Researcher: This site on YtxJ, a bacillithiol system redox-active protein from Flavobacteriales, mixes exposed hydrophobic side chains with charged groups and open backbone. How can a nanobody cover the greasy parts without leaving polar groups buried and unpaired?

The target sequence is MGLFNKLFNSDSTESKSGEGKKSTGDLPWIELNTLAQLDEIKERSKTKTQFIFKHSTRCGVSRMVISQFKKDYQLEESQADLYYLDLLNHRDISNGIASQFNVMHESPQLLVLKNGAVVKHDSHGGINNLNFETFI

The starting nanobody is QVQLQESGGGLVQPGGSLRLSCAASGFTFRSSDMNWVRQAPEKGLEWVSAITSKRGETYYKDSVKGRFTVSRDNAKNTLYLQMNSLKPEDAAQYYCAKEDEYSDEPFPYRGQGTQVTVSS

In silico complex, binder last:
Amino acid sequence: MGLFNKLFNSDSTESKSGEGKKSTGDLPWIELNTLAQLDEIKERSKTKTQFIFKHSTRCGVSRMVISQFKKDYQLEESQADLYYLDLLNHRDISNGIASQFNVMHESPQLLVLKNGAVVKHDSHGGINNLNFETFI
Amino acid sequence: QVQLQESGGGLVQPGGSLRLSCAASGFTFRSSDMNWVRQAPEKGLEWVSAITSKRGETYYKDSVKGRFTVSRDNAKNTLYLQMNSLKPEDAAQYYCAKEDEYSDEPFPYRGQGTQVTVSS
Repeated sequence: MGLFNKLFNSDSTESKSGEGKKSTGDLPWIELNTLAQLDEIKERSKTKTQFIFKHSTRCGVSRMVISQFKKDYQLEESQADLYYLDLLNHRDISNGIASQFNVMHESPQLLVLKNGAVVKHDSHGGINNLNFETFI
Repeated sequence: QVQLQESGGGLVQPGGSLRLSCAASGFTFRSSDMNWVRQAPEKGLEWVSAITSKRGETYYKDSVKGRFTVSRDNAKNTLYLQMNSLKPEDAAQYYCAKEDEYSDEPFPYRGQGTQVTVSS
């Protein structure tokens, strides 16, 4: 709960679309806050693309990267699921992602899962160069 | 064991330039994202710029973009900040900083800082 809502409600300089403490125009984030969700994500990825965004709310690079990601990501909820992982509070889940999907931890990091496996991952500014529609 | 030491601050007139340096040791510098942060009197800590370990991507606070340039020399374990067209509002104690993505402290690793003063 905590910082997840504050992060997305306190928002970038785009201001008009969701400015204030609570932004109603934010992306369709699903909180990733349990290890059990990793199994659910893996299963769902067999029929619907799953994105996992790993983010640290206190880090400057992460803040800049997620701000641009919010502008770049245009997929609807019906097209893909978009998960947010708060690294401050969920180091255990971050470790679980690395071990279960065999992807080295980076921060910020985006993972794309299809058919039970990670098909793409990138970090830092690389996240802002992805074409998300290619993964649907 | 993280050690950061800033230098290169001083007194300049508005419109002047300074180059800050930060010597780093006690961690794998080339694998770390590095930041410049600053603190003016009676104000909180302000993020200024960052440079990533991966690809050397640079990021700037809007108010310094176009005037400041962050760079790094991984062979010398040194972070730099070139500051041009300095304004009175840039006067502050400048710190280089290392982040920890699992810490609720935004910049837990900082040096002692170097003072930048801008006055006519």

Modeller: Nothing here is measured: the structures and all effects on binding are computed. Numbering runs sequentially along each chain, without an antibody scheme. Initially, the binder's CDR1 and CDR2 face the target's Val61 helix and the stretch around His124, while CDR3 reaches toward target Leu87 and His105. Each design is compared with its parent, the best so far.

Researcher: What does Asp104 to Lys do in CDR3?

Modeller: The predicted effect is positive, and this becomes the parent. Asp only grazes target Arg58 and Leu88, whereas Lys hydrogen-bonds to Arg58 through its own backbone. Binder Asp33 also gains contact with target Val61. Removing an acid may let the loop settle differently, since the new bond needs no lysine side chain.

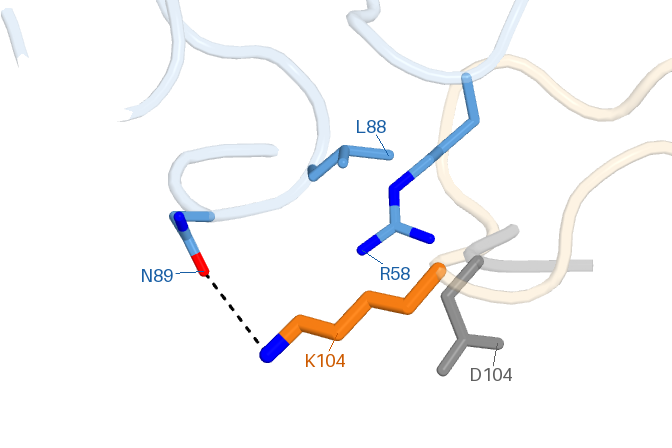
Asp104 to Lys beside target Arg58, Leu88 and Asn89, with the old side chain gray, the new orange and target residues blue. In every panel, a dashed line is a polar contact in that particular model; the text goes by what most predictions agree on, which may be fewer bonds.

Researcher: And Tyr102 to Gly, in the same loop?

Modeller: It is predicted to bind far more weakly. Tyr lies against target Leu87, Arg91 and Ser94 and hydrogen-bonds to Ser94 and His105. Gly merely brushes Arg91, and binder Glu99 and Glu101 lose hydrogen bonds too, suggesting that the ring also steadies the loop.

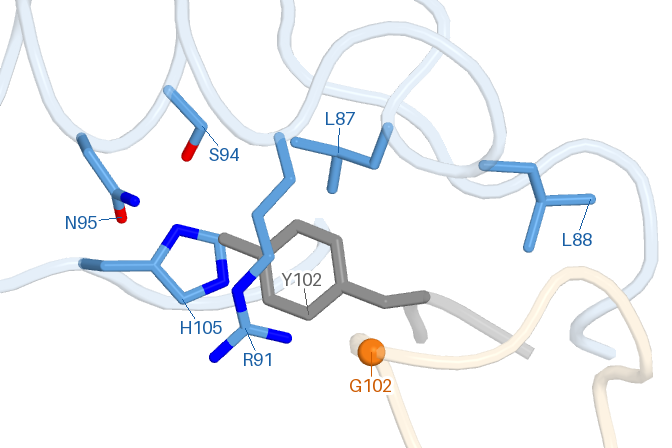
Tyr102 to Gly among target Leu87, Arg91, Ser94 and His105.

Researcher: What about its neighbor, Glu101 to Leu?

Modeller: That is a much poorer predicted binder. Glu rests against target Leu87 and Ser107, hydrogen-bonding to His105 and, through its backbone, to Ser56. Leu touches His105 and Ser107 but makes neither bond, so hydrophobic contact seems an inadequate substitute here.

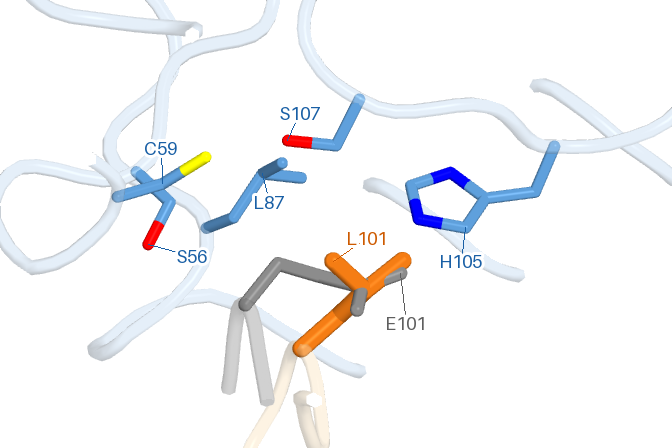
Glu101 to Leu near target Ser56, His105 and Ser107.

Researcher: Suppose Asn35 to Tyr, Lys54 to Asp, Arg55 to Asn and Glu99 to Met come together, across all three CDRs?

Modeller: The design is far less likely to bind, by the model, which cannot place it reliably. In the parent, Lys54 and Arg55 form salt bridges with target Glu106 and Asp122, Glu99 contacts target Cys59 and Gly60, and Asn35 skims Gly60. Losing positive charges opposite acids plausibly hurts, but no single replacement can be blamed.

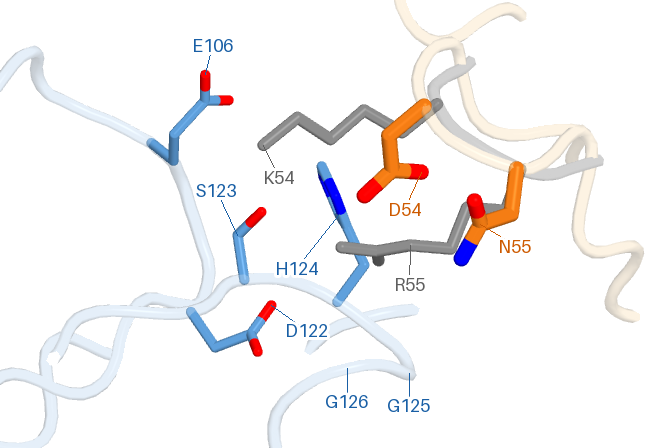
Lys54 to Asp and Arg55 to Asn near target Glu106, Asp122 and Ser123.

Researcher: How does Glu101 to Gln fare?

Modeller: The predicted effect is negative. Gln keeps Glu's contacts with target Ser56, Leu87, His105 and Ser107, so these do not explain the decline. Together with the larger loss for Leu, it suggests that both hydrogen bonding and negative charge matter here.

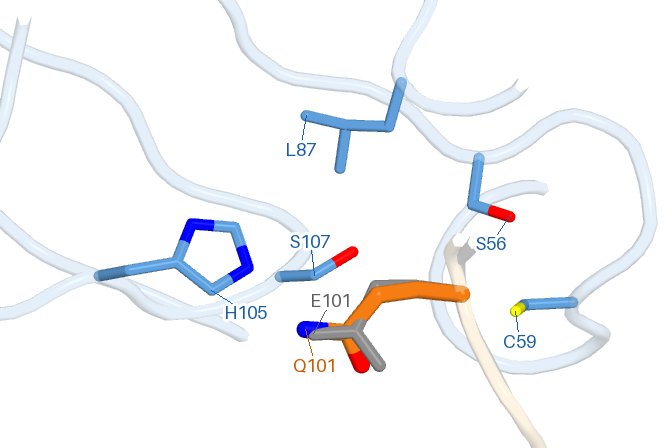
Glu101 to Gln beside target Ser56, Leu87 and His105.

Researcher: In CDR2, what follows from Glu57 to Leu?

Modeller: It is predicted to bind more weakly. Both residues sit against target Gly125, but only Glu hydrogen-bonds to its backbone, which a hydrocarbon side chain cannot do. Binder Tyr59 picks up a bond to that backbone, apparently without compensating.

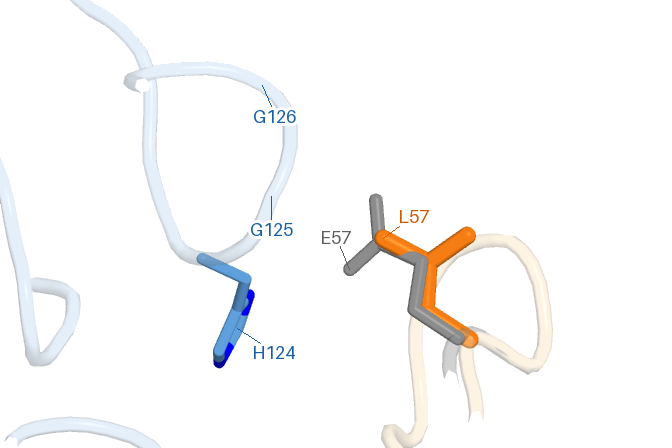
Edited position Glu57 to Leu alongside target His124, Gly125 and Gly126.

Researcher: Take Arg30 to Ser and Asp33 to Leu in CDR1, with Ser53 to Ala and Gly56 to Asn in CDR2.

Modeller: This is a better predicted binder, and all four carry forward. Only position 33 has steady target contact: Asp touches Val61 and hydrogen-bonds to His124, while Leu nestles against both. Binder Tyr59 and Tyr102 gain contacts, though Thr52 and Glu99 lose some. Leu may suit this partly nonpolar patch, but the credit belongs to the group.

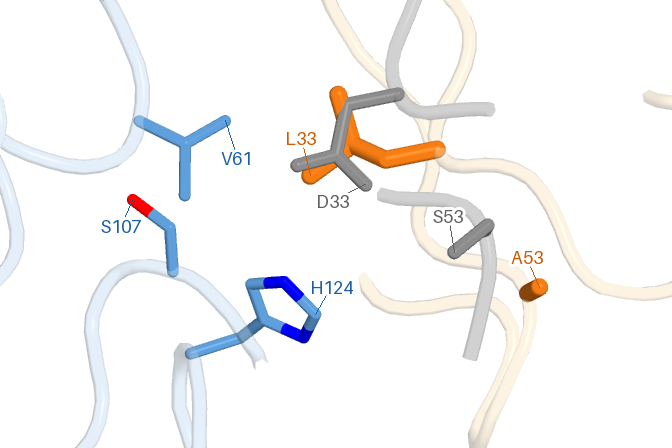
Asp33 to Leu and Ser53 to Ala with target Val61, Ser107 and His124.

Researcher: What happens with Thr52 to His in CDR2?

Modeller: The predicted effect is strongly negative. His keeps Thr's contact with target His124 and adds a hydrogen bond. However, binder Lys54 loses its salt bridge to target Glu106, Glu57 its bond to target Gly125, and Tyr59 its contact with target Val65. The larger ring probably displaces its neighbors.

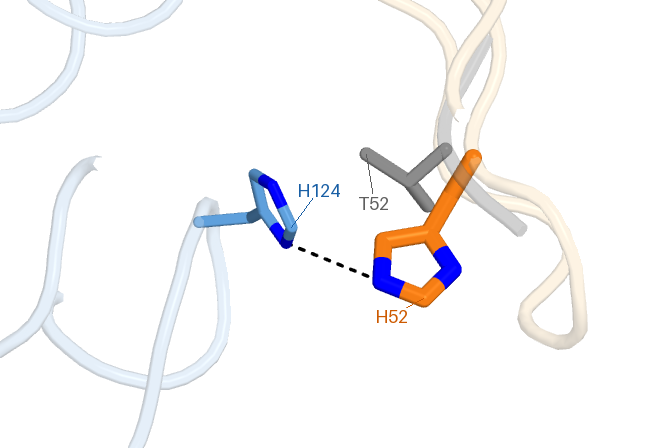
Thr52 to His beside target His124.

Researcher: And Glu99 to Ser in CDR3?

Modeller: By the model, it is less likely to bind. Glu lies against target Cys59, which Ser scarcely reaches, and binder Lys104 stops packing against target Arg58. Side-chain length appears useful here.

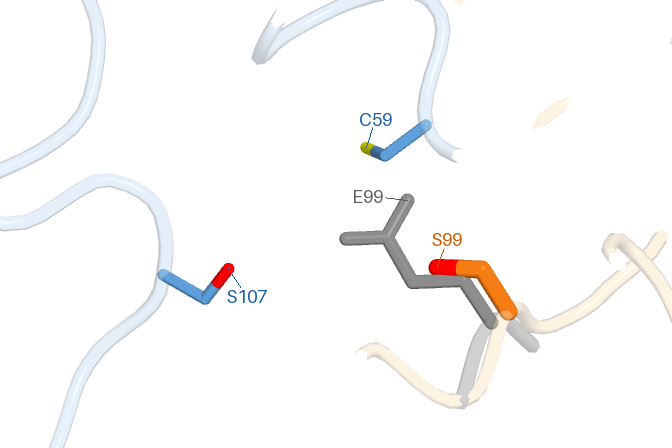
Glu99 to Ser near target Cys59 and Ser107.

Researcher: Further along that loop, Ser103 to Trp?

Modeller: It makes a poorer predicted binder. Trp, like Ser, hardly meets target Leu88, and binder Lys104 again loses its packing against target Arg58. The added bulk seems to find no surface to cover.

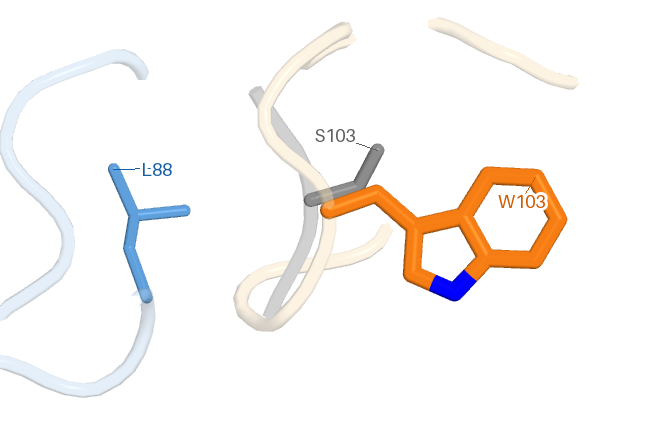
Ser103 to Trp beside target Leu88.

Researcher: What of Lys54 to Pro, Arg55 to Pro, Tyr59 to Leu and Tyr102 to Val together?

Modeller: The design is predicted to bind much more weakly, with no dependable placement. It removes the side chains that pair with target Glu106 and Asp122, the CDR2 ring covering target Val61, Met64 and Val65, and the CDR3 ring beside target Leu87. Prolines could also distort CDR2, but these causes cannot be separated.

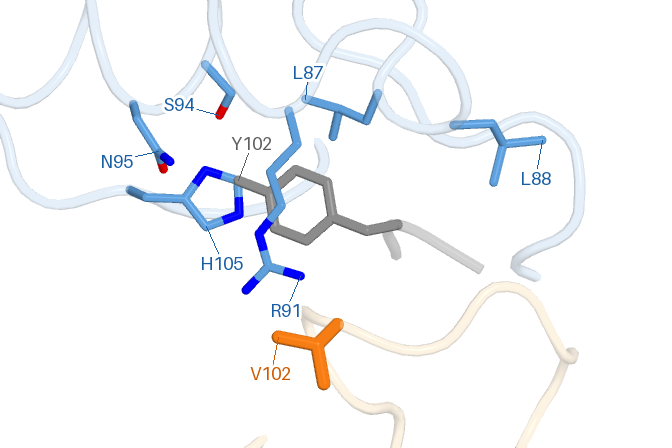
Tyr102 to Val, laid onto the earlier design's pose, near target Leu87, Arg91 and His105.

Researcher: And Tyr102 to Val alone?

Modeller: Its predicted effect is also strongly negative. Val retains only the contact with target Arg91, and binder Glu101 loses hold of target Ser56 and Leu87. As with Gly, the likely problem is losing both the ring's reach and its hydrogen-bonding hydroxyl.

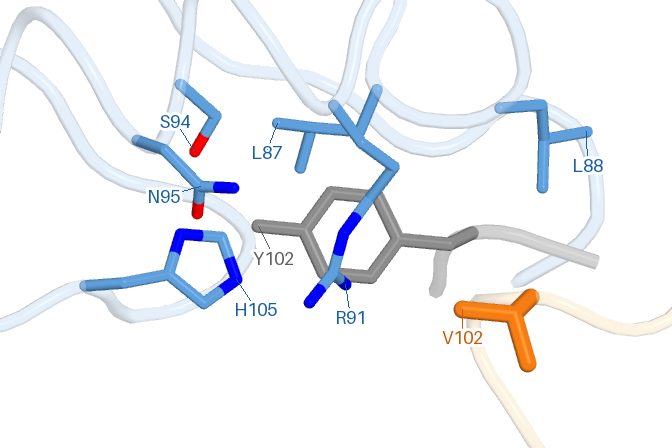
Tyr102 to Val among target Leu87, Arg91, Ser94 and His105.

Researcher: How about Lys104 to Gln?

Modeller: Predicted binding is essentially unchanged, so the parent keeps Lys. Gln preserves the backbone bond to target Arg58 and trades packing against it for another hydrogen bond. A positive charge therefore looks unnecessary here.

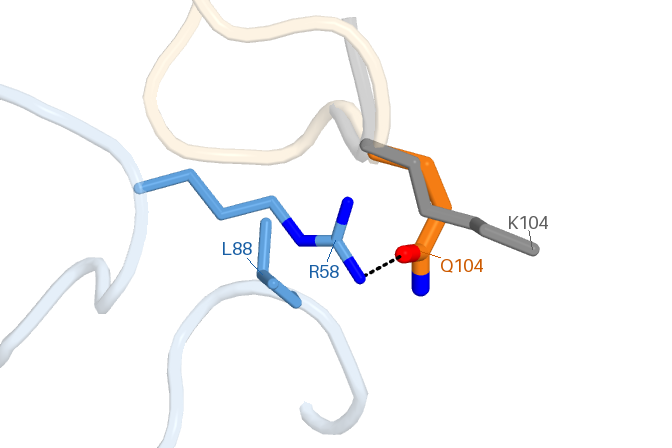
Lys104 to Gln beside target Arg58 and Leu88.

Researcher: Back in CDR2, Arg55 to Gln?

Modeller: That design is predicted to bind more weakly. Arg forms a salt bridge with target Asp122 and a hydrogen bond to the backbone of Ser123. The shorter, neutral Gln makes no lasting contact, which points to a need for charge and reach.

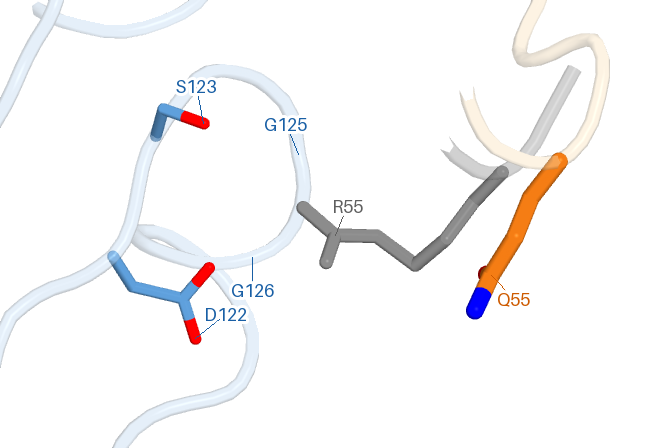
Arg55 to Gln near target Asp122 and Ser123.

Researcher: What does Glu57 to Tyr give?

Modeller: A poorer predicted binder. Tyr exchanges the bond to target Gly125 for bonds to Asn129 and the Gly126 backbone, lying against both glycines. Meanwhile, binder Lys54 loses target Glu106, and Arg55 loses target Asp122 and Ser123. Those losses probably outweigh the local gains.

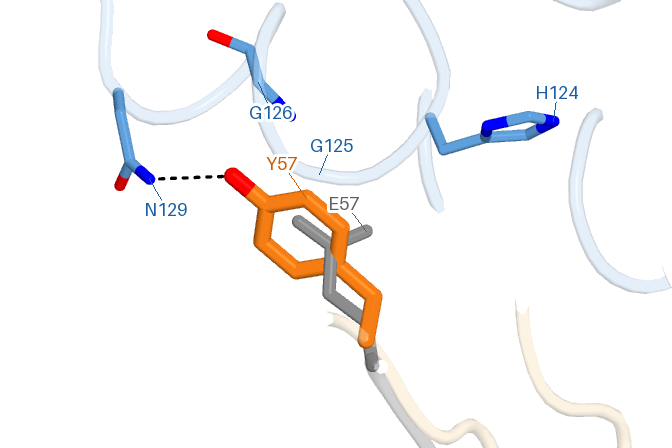
Glu57 to Tyr alongside target Gly125, Gly126 and Asn129.

Researcher: And Phe107 to Tyr in CDR3?

Modeller: It is predicted to bind more tightly and becomes the parent. Phe only brushes target Gly60, while Tyr hydrogen-bonds to its backbone, presumably through the added hydroxyl. Binder Lys104 also gains a bond to target Asn89, although some packing against target Arg58 and Gly125 is lost.

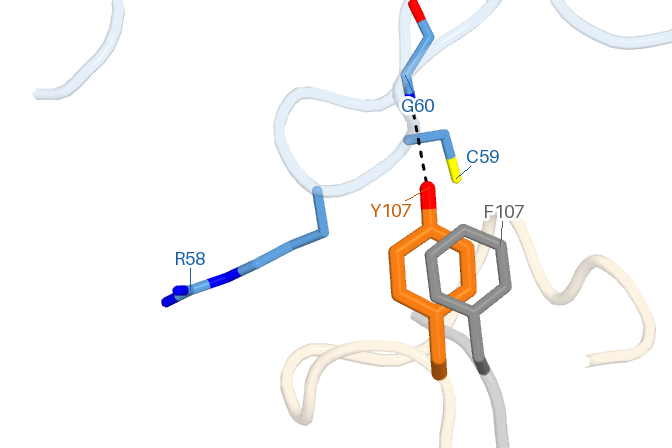
Phe107 to Tyr near target Arg58, Cys59 and Gly60.

Researcher: Consider Ala50 to Leu, Thr52 to Ser, Arg55 to Asn and Tyr59 to Gly, all in CDR2.

Modeller: The model finds this far less likely to bind and gives no trustworthy arrangement. In the parent, Ala50 grazes target Val61, Thr52 meets target His124, Arg55 pairs with target Asp122, and Tyr59 covers the target's Val61 helix. Losing the charge and the ring may matter, but individual contributions are unresolved.

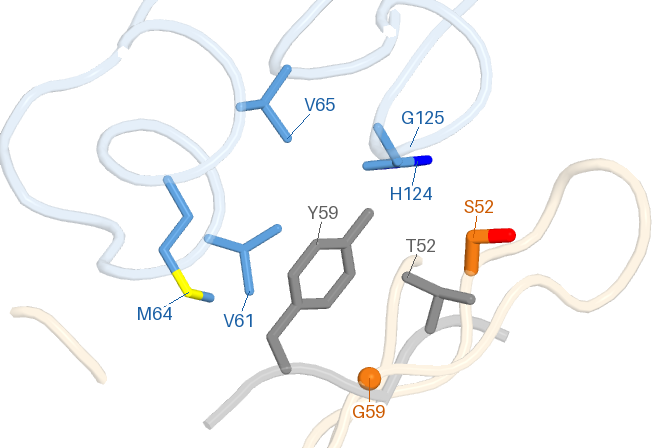
Tyr59 to Gly and Thr52 to Ser with target Val61, Met64, Val65 and His124.

Researcher: Which design is best overall?

Modeller: The one combining Arg30 to Ser, Asp33 to Leu, Ser53 to Ala, Gly56 to Asn, Asp104 to Lys and Phe107 to Tyr. It is a far better predicted binder than the start, with a confidently modelled interface.

Its sequence is QVQLQESGGGLVQPGGSLRLSCAASGFTFSSSLMNWVRQAPEKGLEWVSAITAKRNETYYKDSVKGRFTVSRDNAKNTLYLQMNSLKPEDAAQYYCAKEDEYSKEPYPYRGQGTQVTVSS

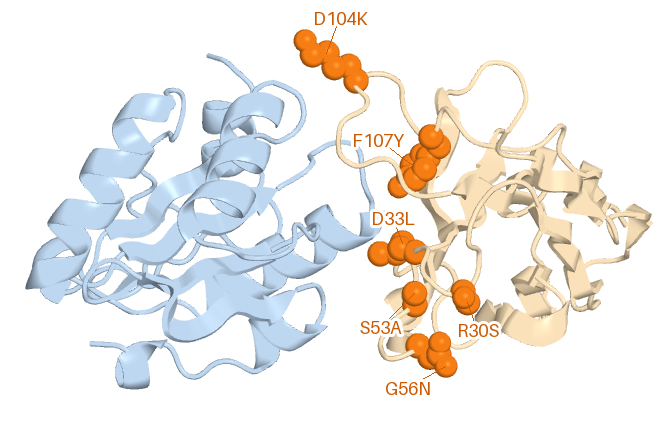
The final complex, with the target pale blue, the binder pale orange and side chains that differ from the start as orange spheres.

Researcher: So what does this target want from a binder?

Modeller: In CDR3, the predictions favor Tyr102 for packing and hydrogen bonding around target Ser94 and His105, an acidic Glu101 beside it, and the reach of Glu99 toward target Cys59. They prefer Tyr107, whose hydroxyl can meet the target's Gly60 backbone, and Lys or Gln over Asp at binder position 104.

In CDR2, they favor a compact Thr52, a positive Arg55 opposite target Asp122, and Glu57 bonded to the target's Gly125 backbone. Binder Lys54 pairs with target Glu106, while binder Leu33, Tyr59 and framework Trp47 cover the target's Val61 helix, though no design isolates their contributions.

The predictions argue against shrinking binder Tyr102, neutralizing Arg55 or Glu101, and putting bulky rings at 52, 57 or 103. A new hydrogen bond appears most useful when the surrounding salt bridges survive it.